Mutating a nanobody against a transcription regulator

The target, a transcription regulator or one domain of it: MGTSTDDSEASDEFPPEKRLEAPNTRLIKAGIATIPDMETLQECVAYENAHQNRTQILRRLKWKAEELREGEE

The starting nanobody, numbered sequentially along its chain: QVQLQESGGGLVQPGGSLRLSCAASGFISDNYMMSWVRQAPGEGREWVSDINLKVDLTFYADSVKGRFTIARDNVKNTLYLLMDSLKSDDTAVYYCARRKGYSPPYNVAGRDHWGQGTQVTVSS

Predicted starting complex, target first:
Amino acid sequence: MGTSTDDSEASDEFPPEKRLEAPNTRLIKAGIATIPDMETLQECVAYENAHQNRTQILRRLKWKAEELREGEE
Amino acid sequence: QVQLQESGGGLVQPGGSLRLSCAASGFISDNYMMSWVRQAPGEGREWVSDINLKVDLTFYADSVKGRFTIARDNVKNTLYLLMDSLKSDDTAVYYCARRKGYSPPYNVAGRDHWGQGTQVTVSS
Repeated sequence: MGTSTDDSEASDEFPPEKRLEAPNTRLIKAGIATIPDMETLQECVAYENAHQNRTQILRRLKWKAEELREGEE
Repeated sequence: QVQLQESGGGLVQPGGSLRLSCAASGFISDNYMMSWVRQAPGEGREWVSDINLKVDLTFYADSVKGRFTIARDNVKNTLYLLMDSLKSDDTAVYYCARRKGYSPPYNVAGRDHWGQGTQVTVSS
């Protein structure tokens, strides 16, 4: 059990770069659908804004934000 | 070069409302996110809210969620923070700031342009 942190030393195993720089738009959209919370989504928005700043991707991120907020209690 | 000027602060009772304004001189590209950050006396700066200017996607700290609304007016080049249901814990100097490039959104060290601040005091 001494490996509880070693196999996951990259605690952000799906960082914004990996999620948003996927090889095609279908994979990028699938990656966005798996964003688990607003903190991760905000990091993705910041990454996209600072790099390609694509409106289609930002709009998809906005829709995901609306979905995450509807699920909040 | 952009310069930011906050206004709209003041003394308000708990449960009250205020609208803060952040007027920008110079160009604010939609390649930036803008922020509201606050600092209570003797404390560090605390992130309050962000807006992505390209698609108007907004983010809020848990402490203000449901009570505060960030908005902007492109024609007047002005950012707003609409504050409702104010509590004594909201007492602080409020700053608007431009987000610097890529950095974690909730890390206030990632802002490179700051206004001078406007005081909000919530006291019964």

All structures and binding outcomes here are predicted by computer, and none is measured.

1. Binder Asn52 in CDR2 rests against target Val45, while binder Arg99 in CDR3 grazes target Ala46. What do N52L and R99P do together? Prediction: The variant ranks about level with the starting design, which remains the reference, the best design so far. Leu52 meets target Asn49 and Leu58, Pro99 makes no lasting contact, and binder Met33 leaves target Val45. Gains and losses may cancel.

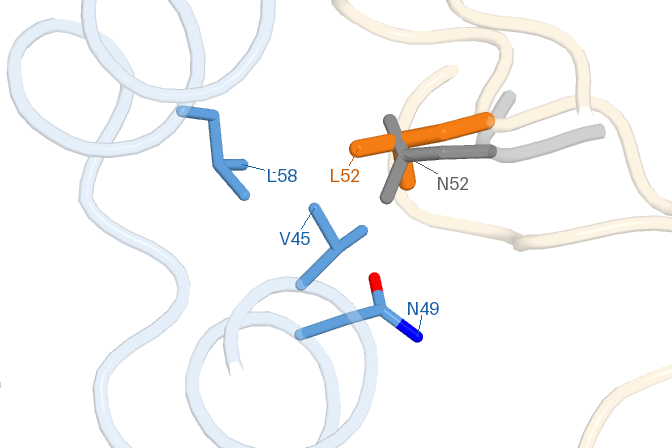
N52L with target Val45, Asn49 and Leu58, showing the old side chain in gray, the new one in orange and target residues in blue. Dashes in these pictures mark polar contacts in a single prediction; some don't hold up in repeat predictions, and the text doesn't count them.

2. Binder Phe59 in CDR2 lies against target Met38, Leu41, Gln42 and Val45. How does F59E fare? Prediction: It ranks lower, and the nanobody cannot be placed reliably on the target. A charged glutamate is probably a poor substitute for an aromatic ring on this largely hydrophobic helix face.

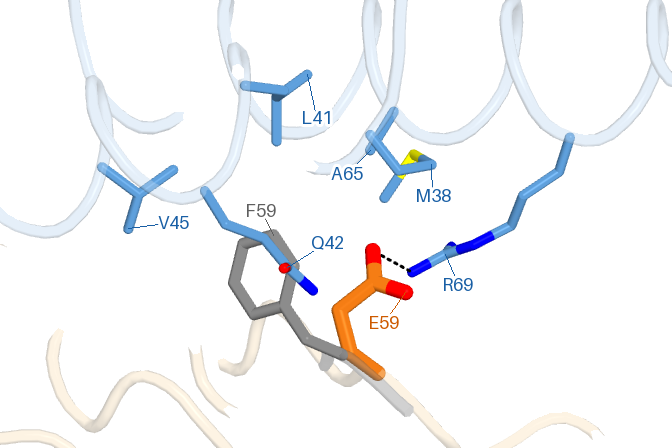
F59E with target Met38, Leu41, Gln42, Val45, Ala65 and Arg69.

3. Binder Asn52 touches only Val45 on the target. What follows from N52K? Prediction: This variant ranks higher and becomes the reference. Lys52 lies along target Val45, Asn49 and Leu58 and hydrogen-bonds to Asn49 and Asn53, although binder Val55 stops packing against target Lys62. Lysine seems to suit this mixed surface because its carbon chain covers nonpolar groups while its amino tip reaches the asparagines.

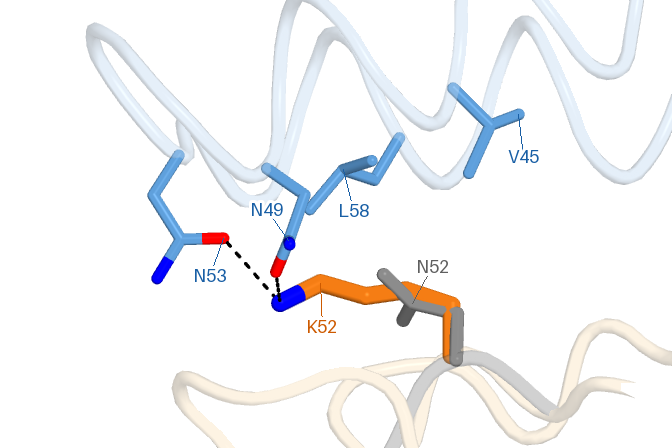
N52K with target Val45, Asn49, Asn53 and Leu58.

4. Binder Met33 in CDR1 now contacts target Val45 and Asn49, and binder Ser103 in CDR3 has no regular partner. What happens with M33L and S103G? Prediction: The pair ranks higher, and both mutations enter the reference. Leu33 sits against target Ala46 and Asn49, with a hydrogen bond from its backbone to Asn49. Gly103 brushes target Glu43, and binder Leu57 leaves target Val45. The shorter, branched leucine may fit the helix better, or glycine may let CDR3 relax, but their contributions cannot be separated.

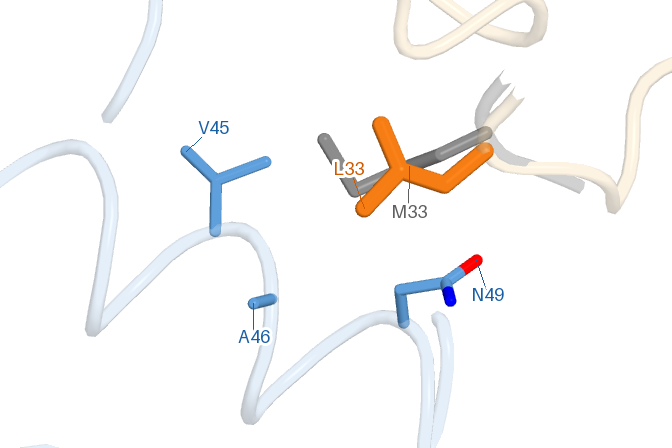
M33L with target Val45, Ala46 and Asn49.

5. Binder Leu33 contacts target Ala46 and Asn49, while binder Lys52 touches target Val45 and Leu58 and bonds to Asn49 and Asn53. Where do L33M and K52L place the design? Prediction: It ranks lower. Met33 only skims target Val45 and Asn49, and Leu52 meets target Asn49 and Leu58 without hydrogen bonds. Among other shifts, binder Asp50 and Arg99 lose their bonds to target Gln42 and Asn49, respectively. A thinner polar network is a plausible cause.

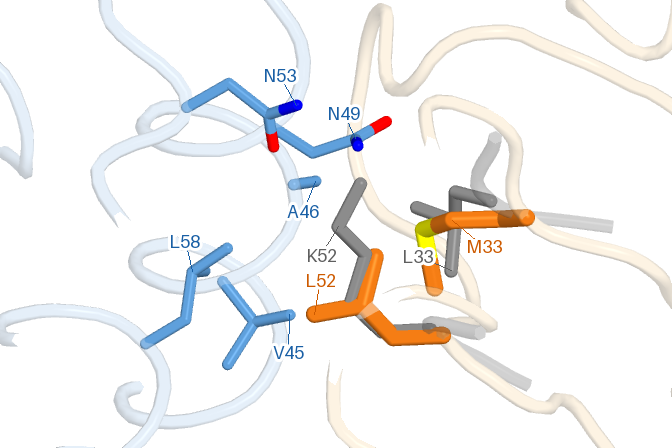
K52L and L33M with target Val45, Ala46, Asn49, Asn53 and Leu58.

6. Binder Ser29 in CDR1 has no consistent contact with the target. What is the effect of S29F? Prediction: The variant ranks far lower, with no dependable binding arrangement. Direct contacts do not explain this, though a bulky ring might distort CDR1.

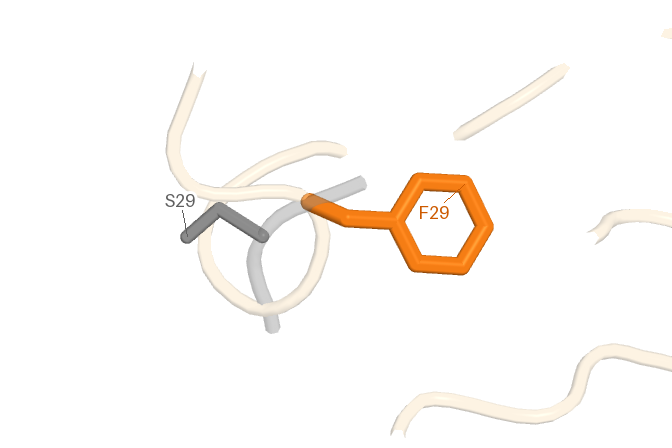
S29F overlaid on the reference pose, with no target residue near enough to draw.

7. Binder Leu33 rests on target Ala46 and Asn49. Binder Lys54 in CDR2 bonds to the backbone of target Asn53 and touches Thr55 and Leu58. How do L33Y and K54R compare? Prediction: Together they rank far lower. Arg54 keeps the lysine's contacts, and Tyr33 meets target Val45, Ala46 and Asn49, bonding to the Ala46 backbone. However, binder Trp47 and Asp50 both lose target Gln42, and binder Arg99 loses its bond to target Asn49. The large ring may push neighboring parts of the interface apart.

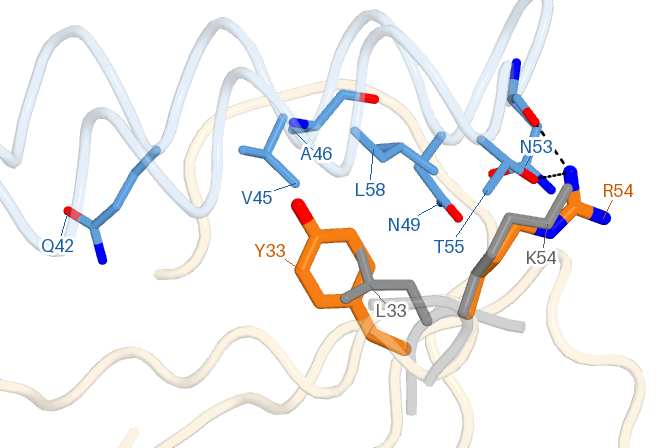
L33Y and K54R with target Gln42, Val45, Ala46, Asn49, Asn53, Thr55 and Leu58.

8. Binder Lys54 engages target Asn53, Thr55 and Leu58, and the backbone of binder Arg99 bonds to target Asn49. What comes of K54H with R99L? Prediction: The ranking is far lower, and no trustworthy complex emerges. Histidine may be too short to reach the target backbone, or leucine may unsettle CDR3. Either mutation could be responsible.

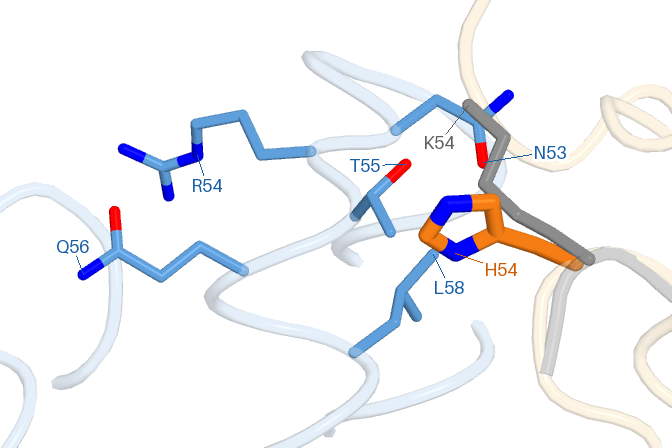
K54H overlaid on the reference pose, with target Asn53, Arg54, Thr55, Gln56 and Leu58.

9. Binder Tyr32 in CDR1 makes only glancing contact with target Asn49. How does Y32L rank? Prediction: It comes out far lower. Leu32 has no persistent target contact, and binder Pro105 comes away from target Gln42. These small changes hardly explain the drop, so the tyrosine may serve to support the binder's own loops.

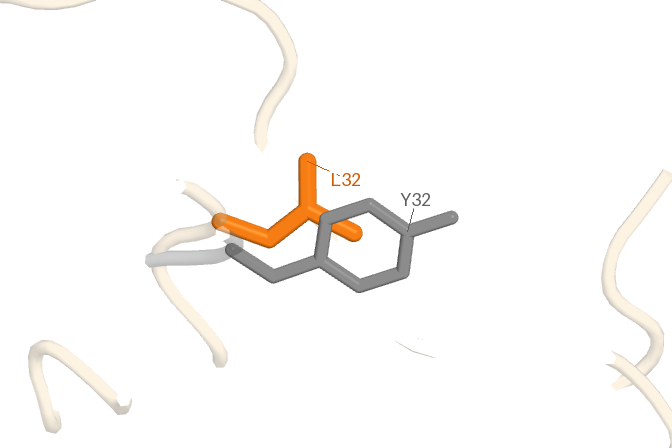
Y32L with the earlier binder laid onto the new pose and no target residue near enough to draw.

10. Binder Leu33 touches target Ala46 and bonds through its backbone to target Asn49, while binder Pro104 in CDR3 just reaches target Glu43. What do L33P and P104N bring? Prediction: This variant ranks far lower, and its placement is uncertain. Proline lacks a backbone NH and could disrupt the bonding at position 33, while removing Pro104 could loosen CDR3.

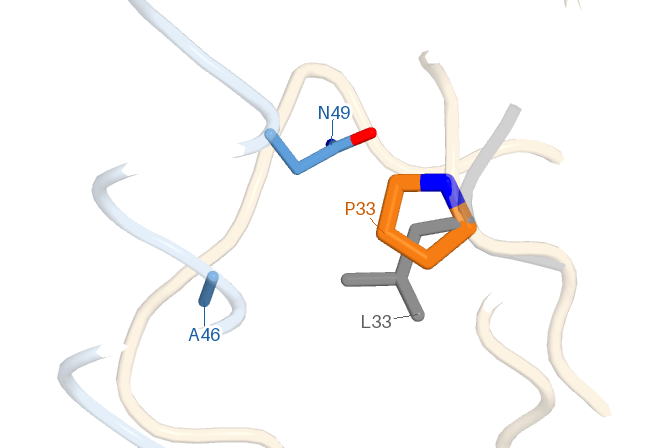
L33P overlaid on the reference pose, with target Ala46 and Asn49.

11. Binder Lys52 lies on target Val45 and Leu58 and bonds to Asn49 and Asn53. What does K52L do alone? Prediction: It ranks lower. Leu52 fits against target Val45, Asn49 and Leu58, but both of the lysine's hydrogen bonds disappear. Binder Asn31, Lys54 and Val55 gain contacts while Leu33 and Arg99 lose some. Since packing at position 52 survives, lysine's advantage probably lies in its polar tip.

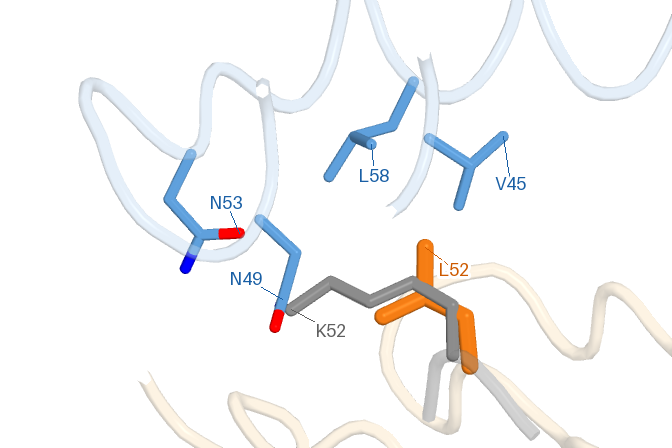
K52L with target Val45, Asn49, Asn53 and Leu58.

12. Binder Asp50 in CDR2 hydrogen-bonds to target Gln42. How does the design respond to D50H? Prediction: It falls far lower in the ranking and has no well-defined position on the target. The larger histidine probably cannot reproduce the small carboxylate's bonding geometry.

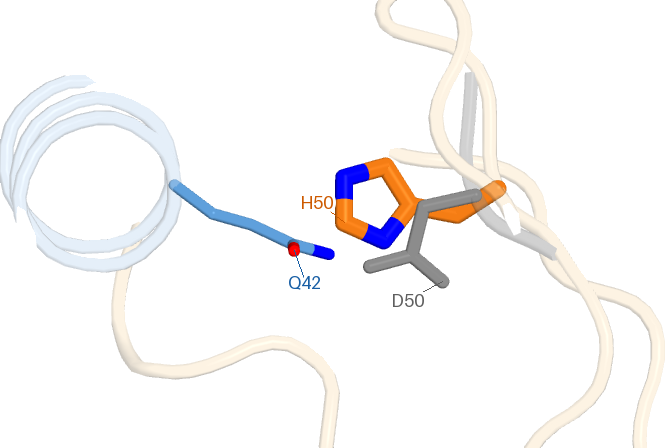
D50H overlaid on the reference pose, with target Gln42.

13. In the binder's CDR3, Lys100 lightly touches target Ala50, and Val108 has no stable target contact. What results from K100A and V108F? Prediction: The variant ranks higher and takes over as the reference. Ala100 only brushes target Asn49 and Ala50, and Phe108 finds no regular partner, so contacts do not explain the gain. An effect on CDR3 shape is possible, from either mutation or both.

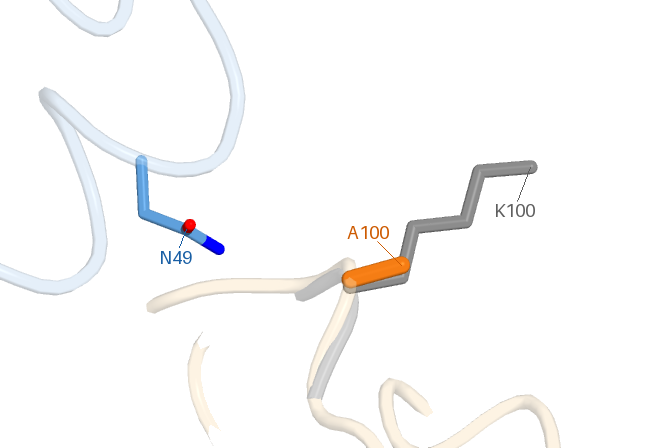
K100A with target Asn49.

14. Binder Phe59 covers target Met38, Leu41, Gln42 and Val45, and binder Gly103 skims target Glu43 and Ala46. Where do F59R and G103L lead? Prediction: They rank far lower, leaving the binding mode unresolved. As with glutamate earlier, a charge at position 59 probably suits the hydrophobic patch poorly, although Leu103 could also crowd the loop.

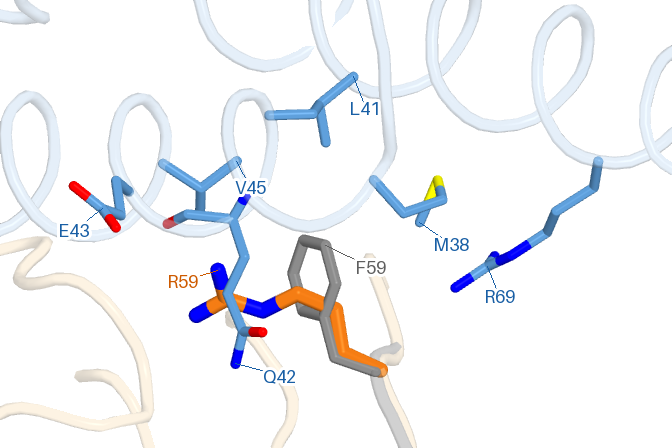
F59R overlaid on the reference pose, with target Met38, Leu41, Gln42, Glu43, Val45 and Arg69.

15. Target Asn49 receives a light touch from binder Tyr32 and a hydrogen bond from the backbone of binder Arg99. What changes with Y32M and R99K? Prediction: The design ranks far lower. Both contacts persist and so offer no explanation. Alongside Y32L, this hints at a structural role for the tyrosine, though R99K may contribute.

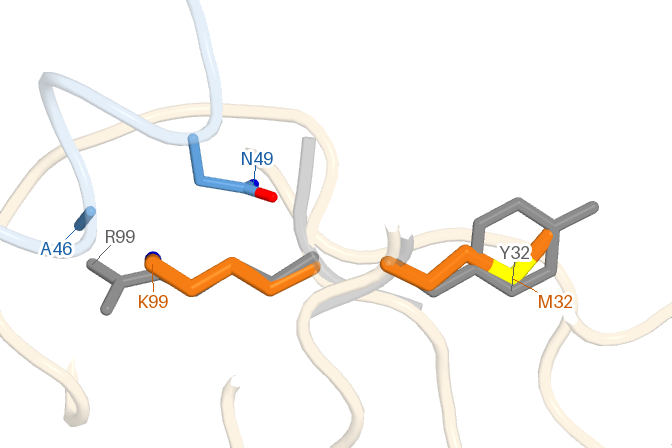
R99K and Y32M with target Ala46 and Asn49.

16. Binder Leu33 meets target Ala46 and Asn49, and binder Phe59 meets target Met38, Leu41, Gln42 and Val45. How do L33H and F59L perform? Prediction: The pair ranks far lower, without a reliable bound structure. Leucine may cover too little of the phenylalanine's patch, and a polar ring may fit poorly at position 33. Neither effect is isolated.

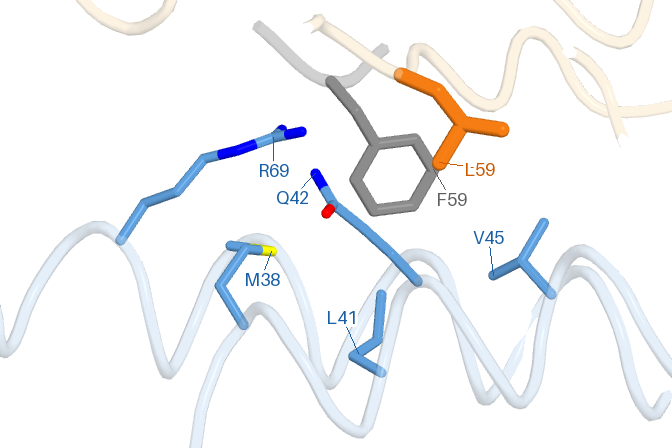
F59L with target Met38, Leu41, Gln42, Val45 and Arg69.

17. Binder Leu57 in CDR2 leans on target Lys62. What is the outcome of L57V? Prediction: This mutation ranks far lower, and the two proteins have no clear arrangement. Valine is shorter and branches closer to the backbone, so it may miss the lysine's carbon chain or alter the shape of CDR2.

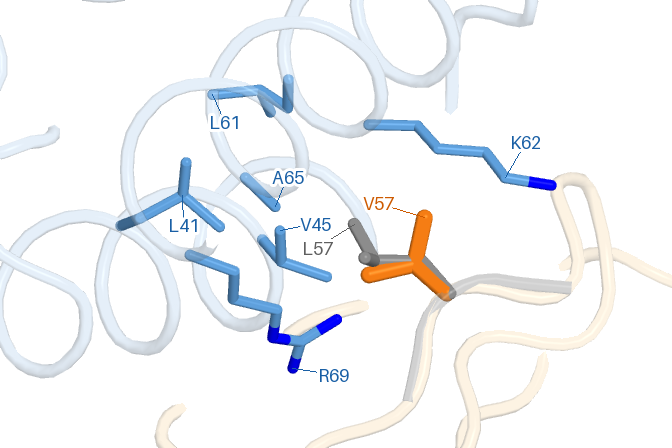
L57V overlaid on the reference pose, with target Leu41, Val45, Leu61, Lys62, Ala65 and Arg69.

18. Binder Leu33 sits against target Ala46 and Asn49, while binder Ala100 grazes target Asn49 and Ala50. What about L33Y with A100K? Prediction: The combination ranks far lower. Tyr33 touches target Val45 and Asn49 and bonds to the Ala46 backbone, while the Lys100 backbone bonds to target Asn49. As in variant 7, binder Trp47 and Asp50 lose target Gln42, and binder Arg99 loses target Asn49. The repeated pattern points to the shared tyrosine as the likely cause.

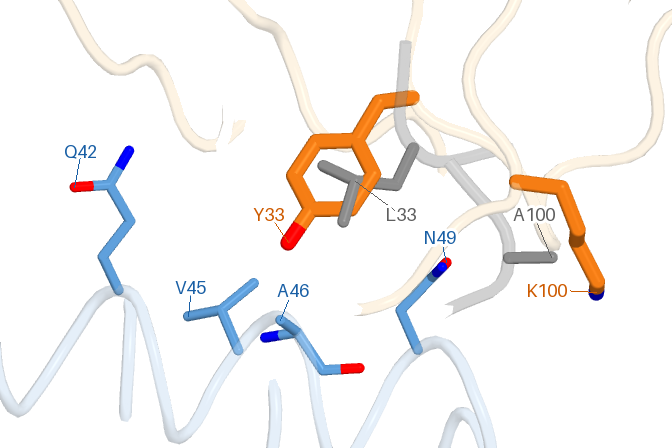
L33Y and A100K with target Gln42, Val45, Ala46 and Asn49.

19. Binder Lys52 touches target Val45 and Leu58 and bonds to Asn49 and Asn53, while binder Lys54 engages target Thr55 and the Asn53 backbone. How do K52L and K54R fare? Prediction: They rank far lower. Leu52 keeps the packing but not the hydrogen bonds. Arg54 adds a bond to target Thr55 and contact with Leu58, and binder Asn31 replaces Arg99 as a backbone partner of target Asn49. The drop exceeds that of K52L alone, suggesting that arginine carries its own cost, although the references differ.

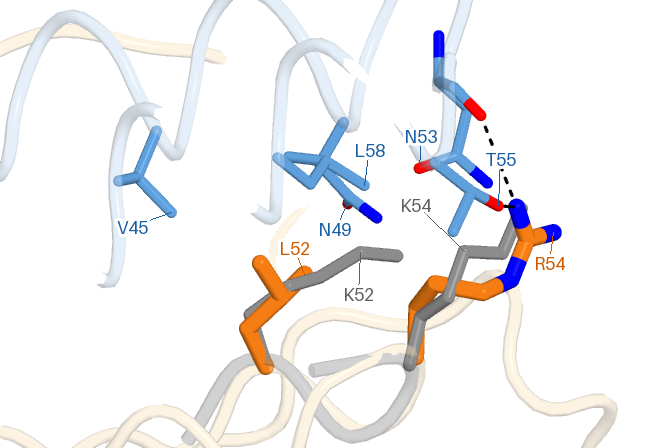
K52L and K54R with target Val45, Asn49, Asn53, Thr55 and Leu58.

The best design overall is variant 13, which carries M33L, N52K, K100A, S103G and V108F. It ranks far higher than the start in predicted binding, and its interface is modelled with confidence.

Its sequence: QVQLQESGGGLVQPGGSLRLSCAASGFISDNYLMSWVRQAPGEGREWVSDIKLKVDLTFYADSVKGRFTIARDNVKNTLYLLMDSLKSDDTAVYYCARRAGYGPPYNFAGRDHWGQGTQVTVSS

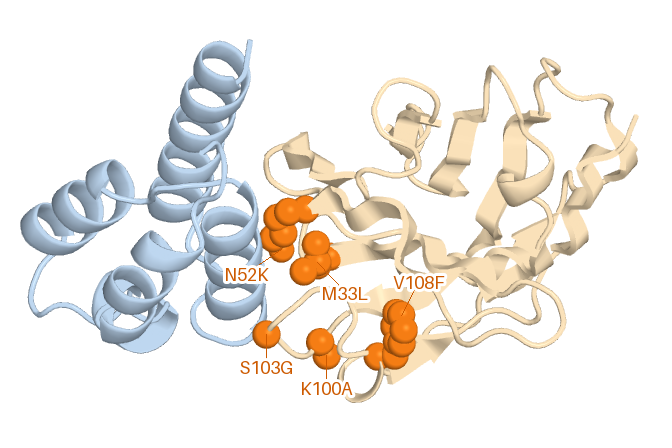
The whole final complex, with the target in pale blue, the binder in pale orange and side chains that differ from the start as orange spheres.

Against this mostly helical site, the predictions favor a binder that combines hydrophobic cover with well-placed hydrogen bonds, largely through CDR2. They favor aromatic Phe59 over target Met38, Leu41, Gln42 and Val45, and the reach of Leu57 against target Lys62. Small, acidic Asp50 bonds to target Gln42, which also meets the binder's framework Trp47. Binder positions 52 and 54 do best with lysine, the first bonding to target Asn49 and Asn53 and the second to the Asn53 backbone.

In the binder's other loops, the favored combination includes a medium-sized aliphatic Leu33 against target Ala46 and Asn49. The Arg99 backbone bonds to target Asn49, Tyr102 covers target Ala46, Tyr47 and His51, and Pro104 and Pro105 meet target Glu43 and Gln42. Leu33 with Gly103, and Ala100 with Phe108, are supported only as pairs.

The predictions argue against a charge at binder position 59, a purely nonpolar side chain at 52, histidine at 50, valine at 57 and, less certainly, rings at 33 or replacements for Lys54. They also favor keeping binder Ser29 and Tyr32, which shows that a residue with little target contact is not necessarily free to change.